Substitutions in a minibinder against a bacterial STAS/SEC14 domain-containing protein

The target is a bacterial STAS/SEC14 domain-containing protein.

Target sequence: MNPEVSFDHPSRIITMRFVGTVNYDTLIGFMTHLLEHPEFNQEYDGICDTRDAVLELSYEDLIKFRAWLETRDRDGKSRGRWAIVADTNLNYATSRMWEGLSAGYYASLRVFKNEEDALAWLHARA

Starting binder sequence: NKKKKELKKFLLGELDYFADYLKKNNPKLYKEYKKKKKDFKEGVDDDDFIKKIFKFFQKVQKIIK

Predicted structure:
């Protein structure tokens, strides 16, 4: 199952909506779908919405995920700010762990409990 | 540092909310919870502790749900 992905080119924002149970293999599949999308641009800001998903990702899964992302890094290009929307305790804790483990990979990454706060953050001046 | 501190606070706070349930229903996990809380209070503040408390949090979430 692929996530819903949309691109707001005027605002330079990617929206990615996860659905279902997300383990390591489905996470890699979702991210591959995004990274191979013809409209994908590494420099855009992004929102990862987990409200319709259950994140079943261990600490070790997140370590592997960071390493995997780095193999797909396009040298010389910056990365934008990423917001994660997570409104369950499990998804929030998992996303906050990712926030810590992804230090230095994104321009900034923050976790929010609702989409409105995430959008406000992305629309604020950098 | 600030982000790690906030995450530890969140994880322990949620575990505190379920502490009475654990005491009644899973004394082994309750003992582990109390040890992790003691370590946090004594200023153990490293990535290894955050990893351990996160794994414990996930274990508790499986039992509750």

All structures and effects on binding come from a prediction model, so they are plausible estimates rather than measurements.

The first design carries K55E, in the binder's third helix, and predicted affinity is essentially unchanged. Lys55 forms a salt bridge with target Glu60, whereas Glu55 puts a like charge beside it, and binder Phe54 also loses contact with target Ala93. Since even charge reversal is tolerated, the bridge probably contributes little. The starting design remains the incumbent, the best so far.

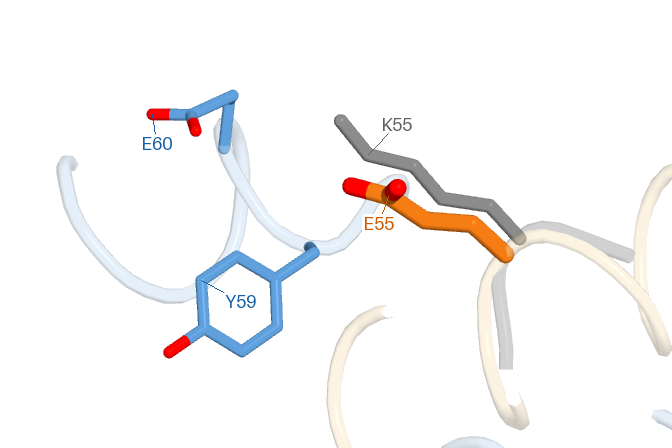
K55E beside target Tyr59 and Glu60, with the old side chain in gray, the new one in orange and target residues in blue. Here and below, any dashes link polar atoms that lie close in one sampled model; some don't hold up in repeat predictions, and the text doesn't count them.

F54Y, in the same helix, is predicted to weaken binding greatly. Phe54 lies against target Tyr59, Ala93, Thr94 and Met97, while the tyrosine variant cannot be placed with confidence. This largely nonpolar site may offer neither room nor a hydrogen-bond partner for the added hydroxyl.

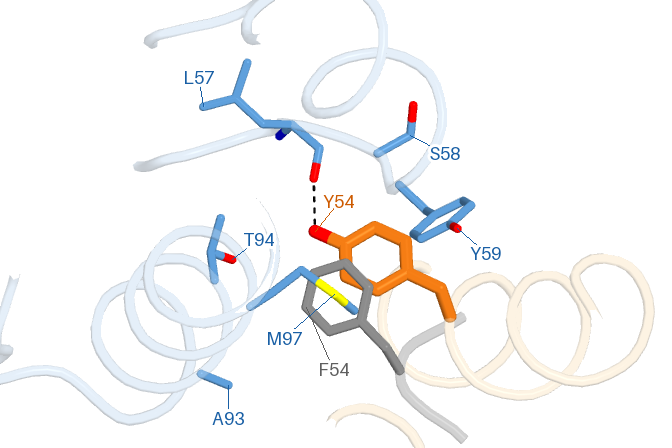
F54Y with target Leu57, Ser58, Tyr59, Ala93, Thr94 and Met97.

With L7A, in the binder's first helix, the modelled interaction gets weaker. Leu7 touches target Arg96 and Met97, but alanine reaches only Met97. Binder Lys3, Ile50 and Phe54 find new contacts, while Lys3 loses its packing on target Glu99, binder Glu6 its salt bridge to target Arg96, and binder Glu14 its hydrogen bond to target Asn89. Leucine's bulk appears to help seat the helix, and it is retained.

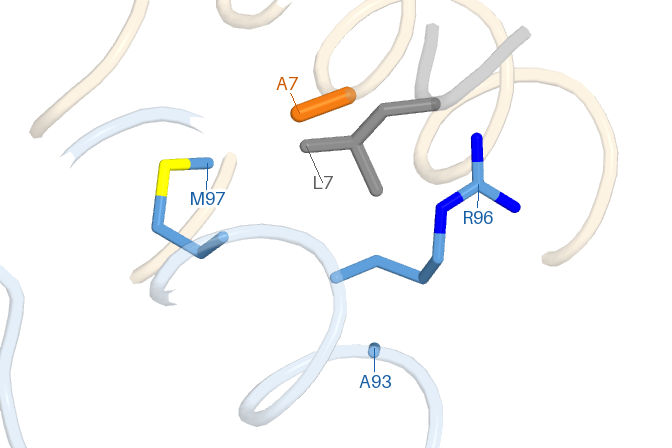
L7A with target Ala93, Arg96 and Met97.

E14S, further along the first helix, ranks about level with the incumbent and is not adopted. Glu14 hydrogen-bonds to target Asn89 and rests against it, whereas the short serine only grazes it. The hydrogen bond therefore seems dispensable.

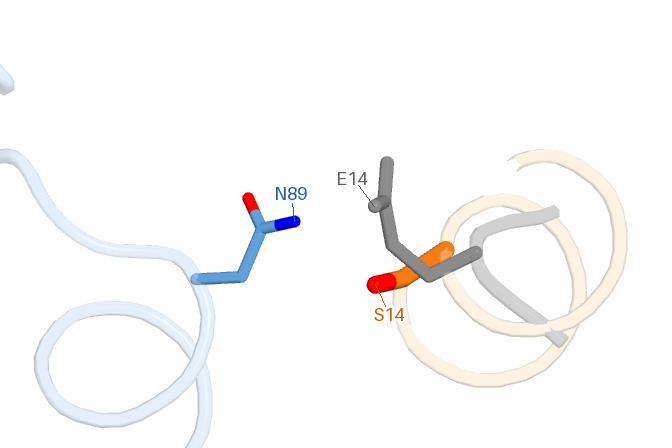
E14S beside target Asn89.

E14K is predicted to strengthen binding and becomes the incumbent. Lysine gives up the hydrogen bond to target Asn89 but still lies against that residue. Serine brings no gain, so removing the negative charge is probably not enough. Lysine's long chain or positive charge may help, although the contacts do not settle which.

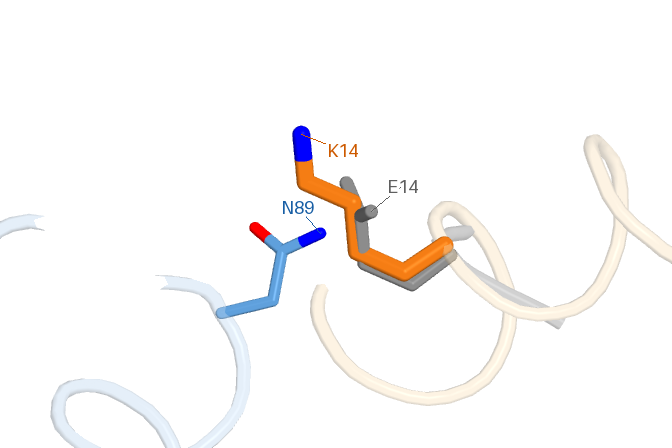
E14K beside target Asn89.

Predicted affinity falls sharply with F54M. The ring's contacts with target Tyr59, Ala93, Thr94 and Met97 give way to an uncertain binding mode. Methionine is hydrophobic but flexible and lacks a flat face. Together with the tyrosine result, this suggests that the site selects for phenylalanine's shape as well as its nonpolar character.

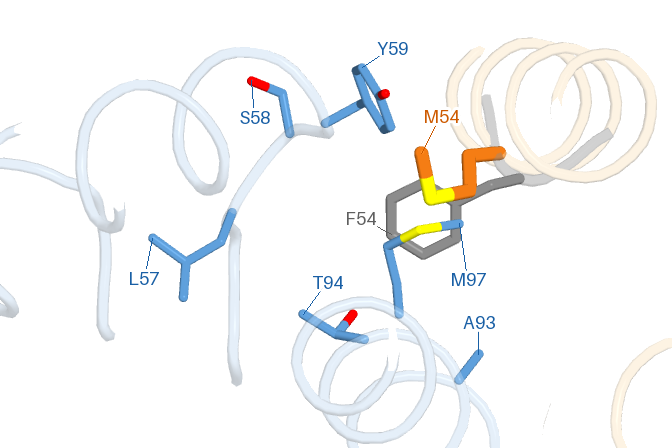
F54M laid onto the earlier design's pose, with target Leu57, Ser58, Tyr59, Ala93, Thr94 and Met97.

F10S, in the first helix, ranks far worse than the incumbent. Phe10 covers target Tyr92 and Ala93, and with serine the model finds no reliable arrangement of the complex. A small polar side chain presumably leaves this nonpolar surface uncovered.

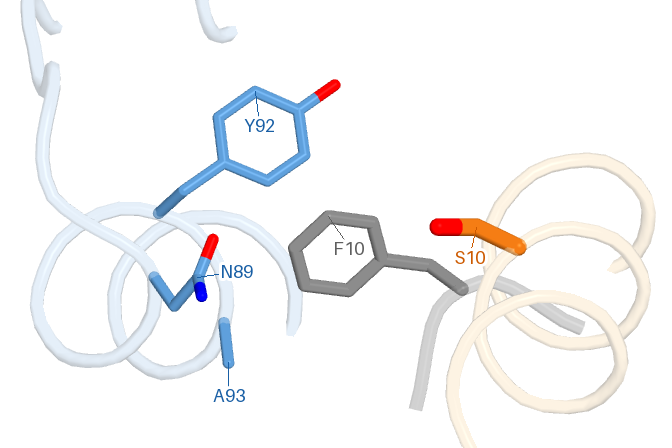
F10S superimposed on the earlier design's pose, with target Asn89, Tyr92 and Ala93.

F10V also makes the modelled interaction much weaker, again without a dependable pose. Valine is nonpolar, but it is probably too short to replace the ring against target Tyr92 and Ala93, and its branching near the backbone suits helices poorly. Hydrophobicity alone seems insufficient here, and Phe10 stays.

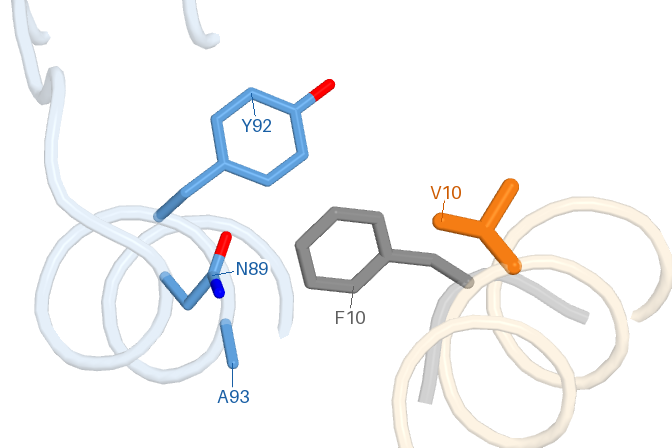
F10V laid onto the earlier design's pose, with target Asn89, Tyr92 and Ala93.

For F57L, in the third helix, predicted affinity drops steeply. Binder Phe57 rests on target Asn89 and Ala93, whereas the leucine variant has no well-defined placement. Leucine suits a helix but may be unable to reproduce the broad contact of a ring over the small alanine.

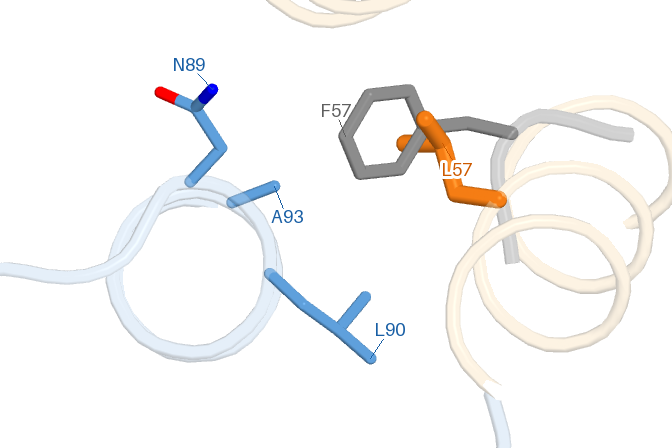
F57L with target Asn89, Leu90 and Ala93.

K3V, near the start of the first helix, raises predicted affinity and is carried forward alongside E14K. Lys3 touches target Glu99 and forms a salt bridge with it. Valine loses the bridge but packs against both Glu99 and Gly100 of the target, and binder Leu7 gains contact with target Ala93. Glycine leaves the helix surface open, so a compact nonpolar group may fit closely enough to outweigh an exposed ion pair.

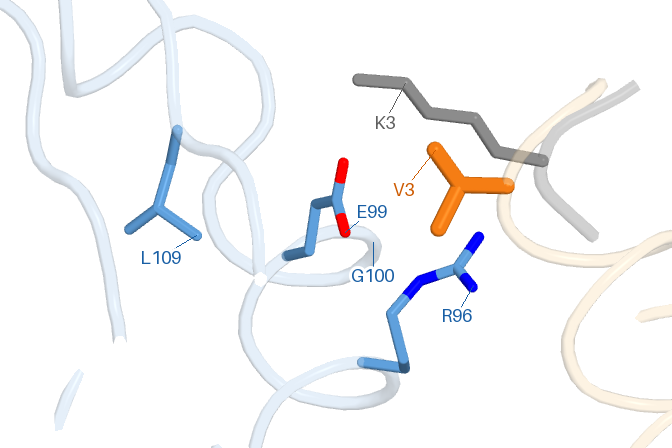
K3V with target Arg96, Glu99, Gly100 and Leu109.

L7A, now made on this incumbent, is predicted to weaken binding severely. Leu7 here spans target Ala93, Arg96 and Met97, and the alanine variant has no trustworthy pose. The penalty exceeds that in the starting design, perhaps because leucine now supplies more of the packing.

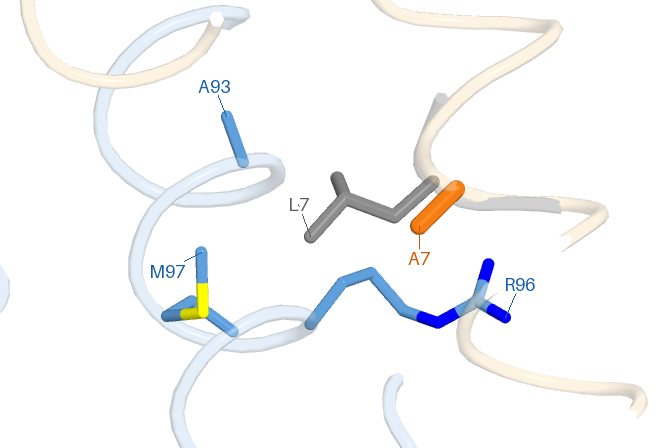
L7A superimposed on the earlier design's pose, with target Ala93, Arg96 and Met97.

The design with Q61E, in the third helix, ranks far worse. Gln61 only brushes target Asn89 and Leu90, yet with glutamate the binder's placement becomes uncertain. Such light contacts do not explain so large an effect, although partly shielding a charge from water could be costly.

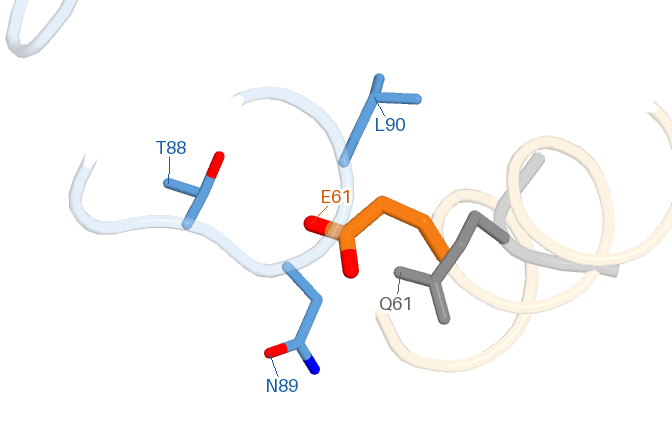
Q61E with target Thr88, Asn89 and Leu90.

With F57Y, the modelled interaction gets far weaker. Tyrosine preserves the ring that lies on target Asn89 and Ala93, but no convincing complex results. The hydroxyl may crowd the interface or be buried without a partner, so aromatic character alone does not appear to satisfy this position.

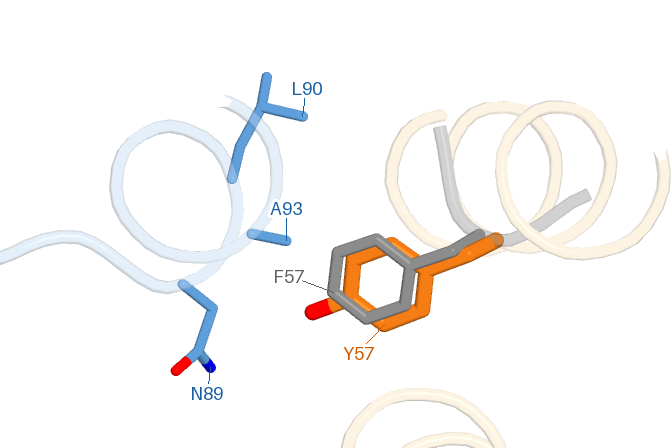
F57Y with target Asn89, Leu90 and Ala93.

F10Y leaves predicted affinity about where it was. In the incumbent, Phe10 touches target Asn89, Tyr92 and Ala93. Tyrosine keeps the packing on Tyr92 and Ala93 and hydrogen-bonds to Asn89, a bond that may only repay the cost of taking the hydroxyl out of water. Given the serine and valine results, the ring appears to be what matters. The incumbent keeps Phe10.

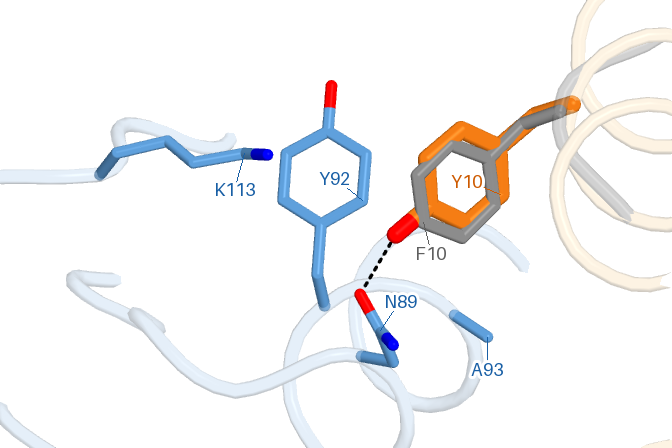
F10Y with target Asn89, Tyr92, Ala93 and Lys113.

Q58F, in the third helix, is predicted to weaken binding substantially. Binder Gln58 hydrogen-bonds to the backbone of Leu57 in a target loop, and the phenylalanine variant cannot be docked reliably. The ring cannot make that bond and may also be too bulky, two effects that this design does not separate.

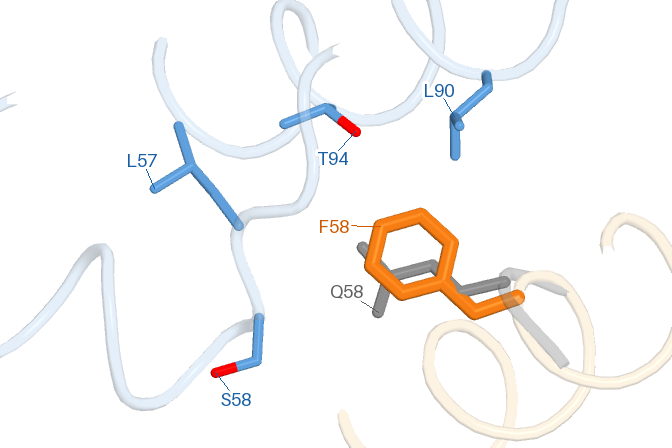
Q58F with target Leu57, Ser58, Leu90 and Thr94.

Predicted affinity falls a long way with F57N. The packing of binder Phe57 on target Asn89 and Ala93 is replaced by an unresolved pose. Asparagine could in principle pair with Asn89, but it is small and polar and probably sacrifices too much nonpolar surface.

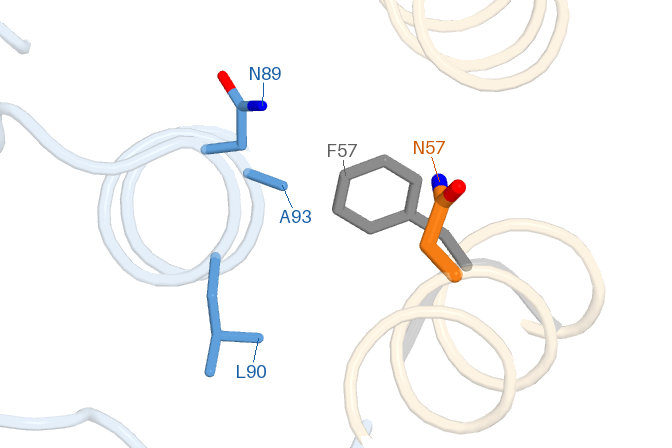
F57N laid onto the earlier design's pose, with target Asn89, Leu90 and Ala93.

F57L, repeated with Val3 present, again ranks far worse. As before, removing the ring from target Asn89 and Ala93 leaves the binding mode in doubt. The gain in the first helix evidently does not offset this loss in the third, and Phe57 is kept.

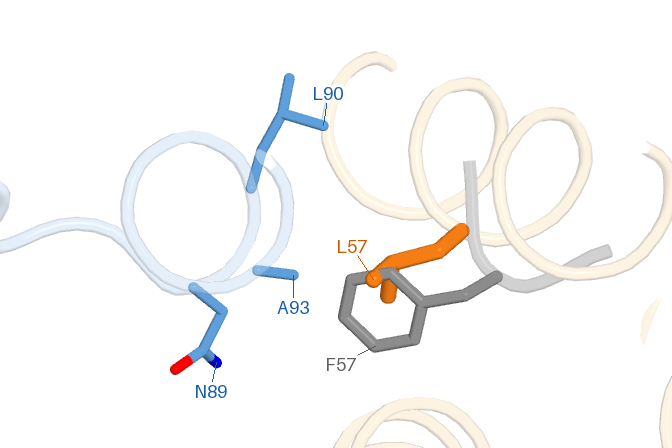
F57L in the Val3 background, with target Asn89, Leu90 and Ala93.

With K4I, in the first helix, the modelled interaction gets stronger, and this design becomes the incumbent. Lys4 has no consistent contact with the target, while isoleucine lightly touches target Met97 and Gly100. The salt bridge from binder Lys55 to target Glu60 disappears, consistent with its apparently minor role. Isoleucine may extend the nonpolar face formed by binder Val3 and Leu7, but such faint contacts explain the gain only in part.

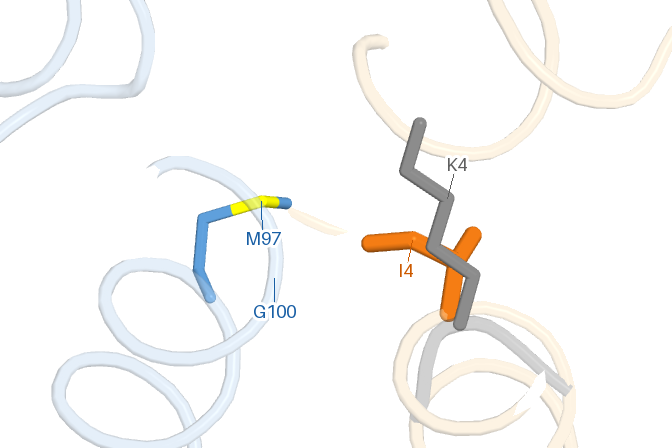
K4I with target Met97 and Gly100.

Q61E, made again with Ile4 present, lowers predicted affinity greatly. Gln61 grazes target Asn89 and Leu90, whereas Glu61 keeps no lasting contact with the target. The binder shifts, and its Phe54 loses contact with target Tyr59. Both designs with this substitution suggest that a negative charge is poorly accommodated here, and Gln61 is retained.

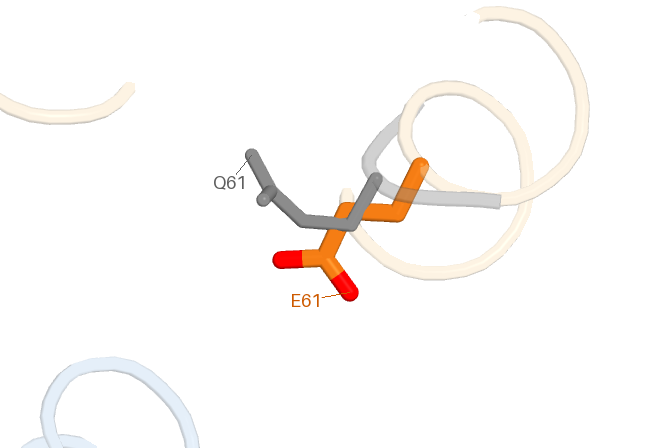
Q61E with the old binder laid onto the new pose, where no target residue is close enough to be drawn.

The best design overall combines K3V, K4I and E14K. It ranks far better than the starting design, and its interface is predicted with confidence.

Final binder sequence: NKVIKELKKFLLGKLDYFADYLKKNNPKLYKEYKKKKKDFKEGVDDDDFIKKIFKFFQKVQKIIK

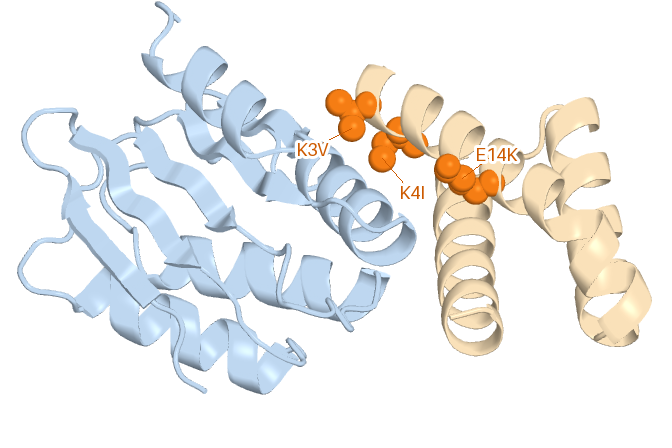
The final complex, with the target in pale blue, the binder in pale orange and the side chains that differ from the start as orange spheres.

The predictions favor a binder that covers the target's helical surface from Asn89 to Gly100, together with Tyr59, using closely fitted nonpolar side chains. Binder Phe54 lies against target Ser58, Tyr59, Ala93, Thr94 and Met97, and binder Phe57 against target Asn89 and Ala93; both positions prefer phenylalanine to every alternative tried. Position 10 calls for an aromatic ring, phenylalanine or tyrosine, over target Tyr92 and Ala93, and position 7 for leucine's bulk over target Ala93, Arg96 and Met97. Binder Ile50 and Lys51 pack against target Met97 and Tyr59, respectively, and binder Glu6 pairs with target Arg96, but these positions are untested.

Around this core, the model favors branched nonpolar residues at binder positions 3 and 4, near target Gly100, and lysine at 14, against target Asn89. It also favors keeping glutamine at 58, where it bonds to the target's loop backbone, and at 61. Salt bridges to target Glu60 and Glu99 appear expendable. The changes to avoid, on these predictions, are smaller side chains at binder positions 7, 10, 54 and 57, an added hydroxyl at 54 or 57, a bulky ring at 58 and a negative charge at 61.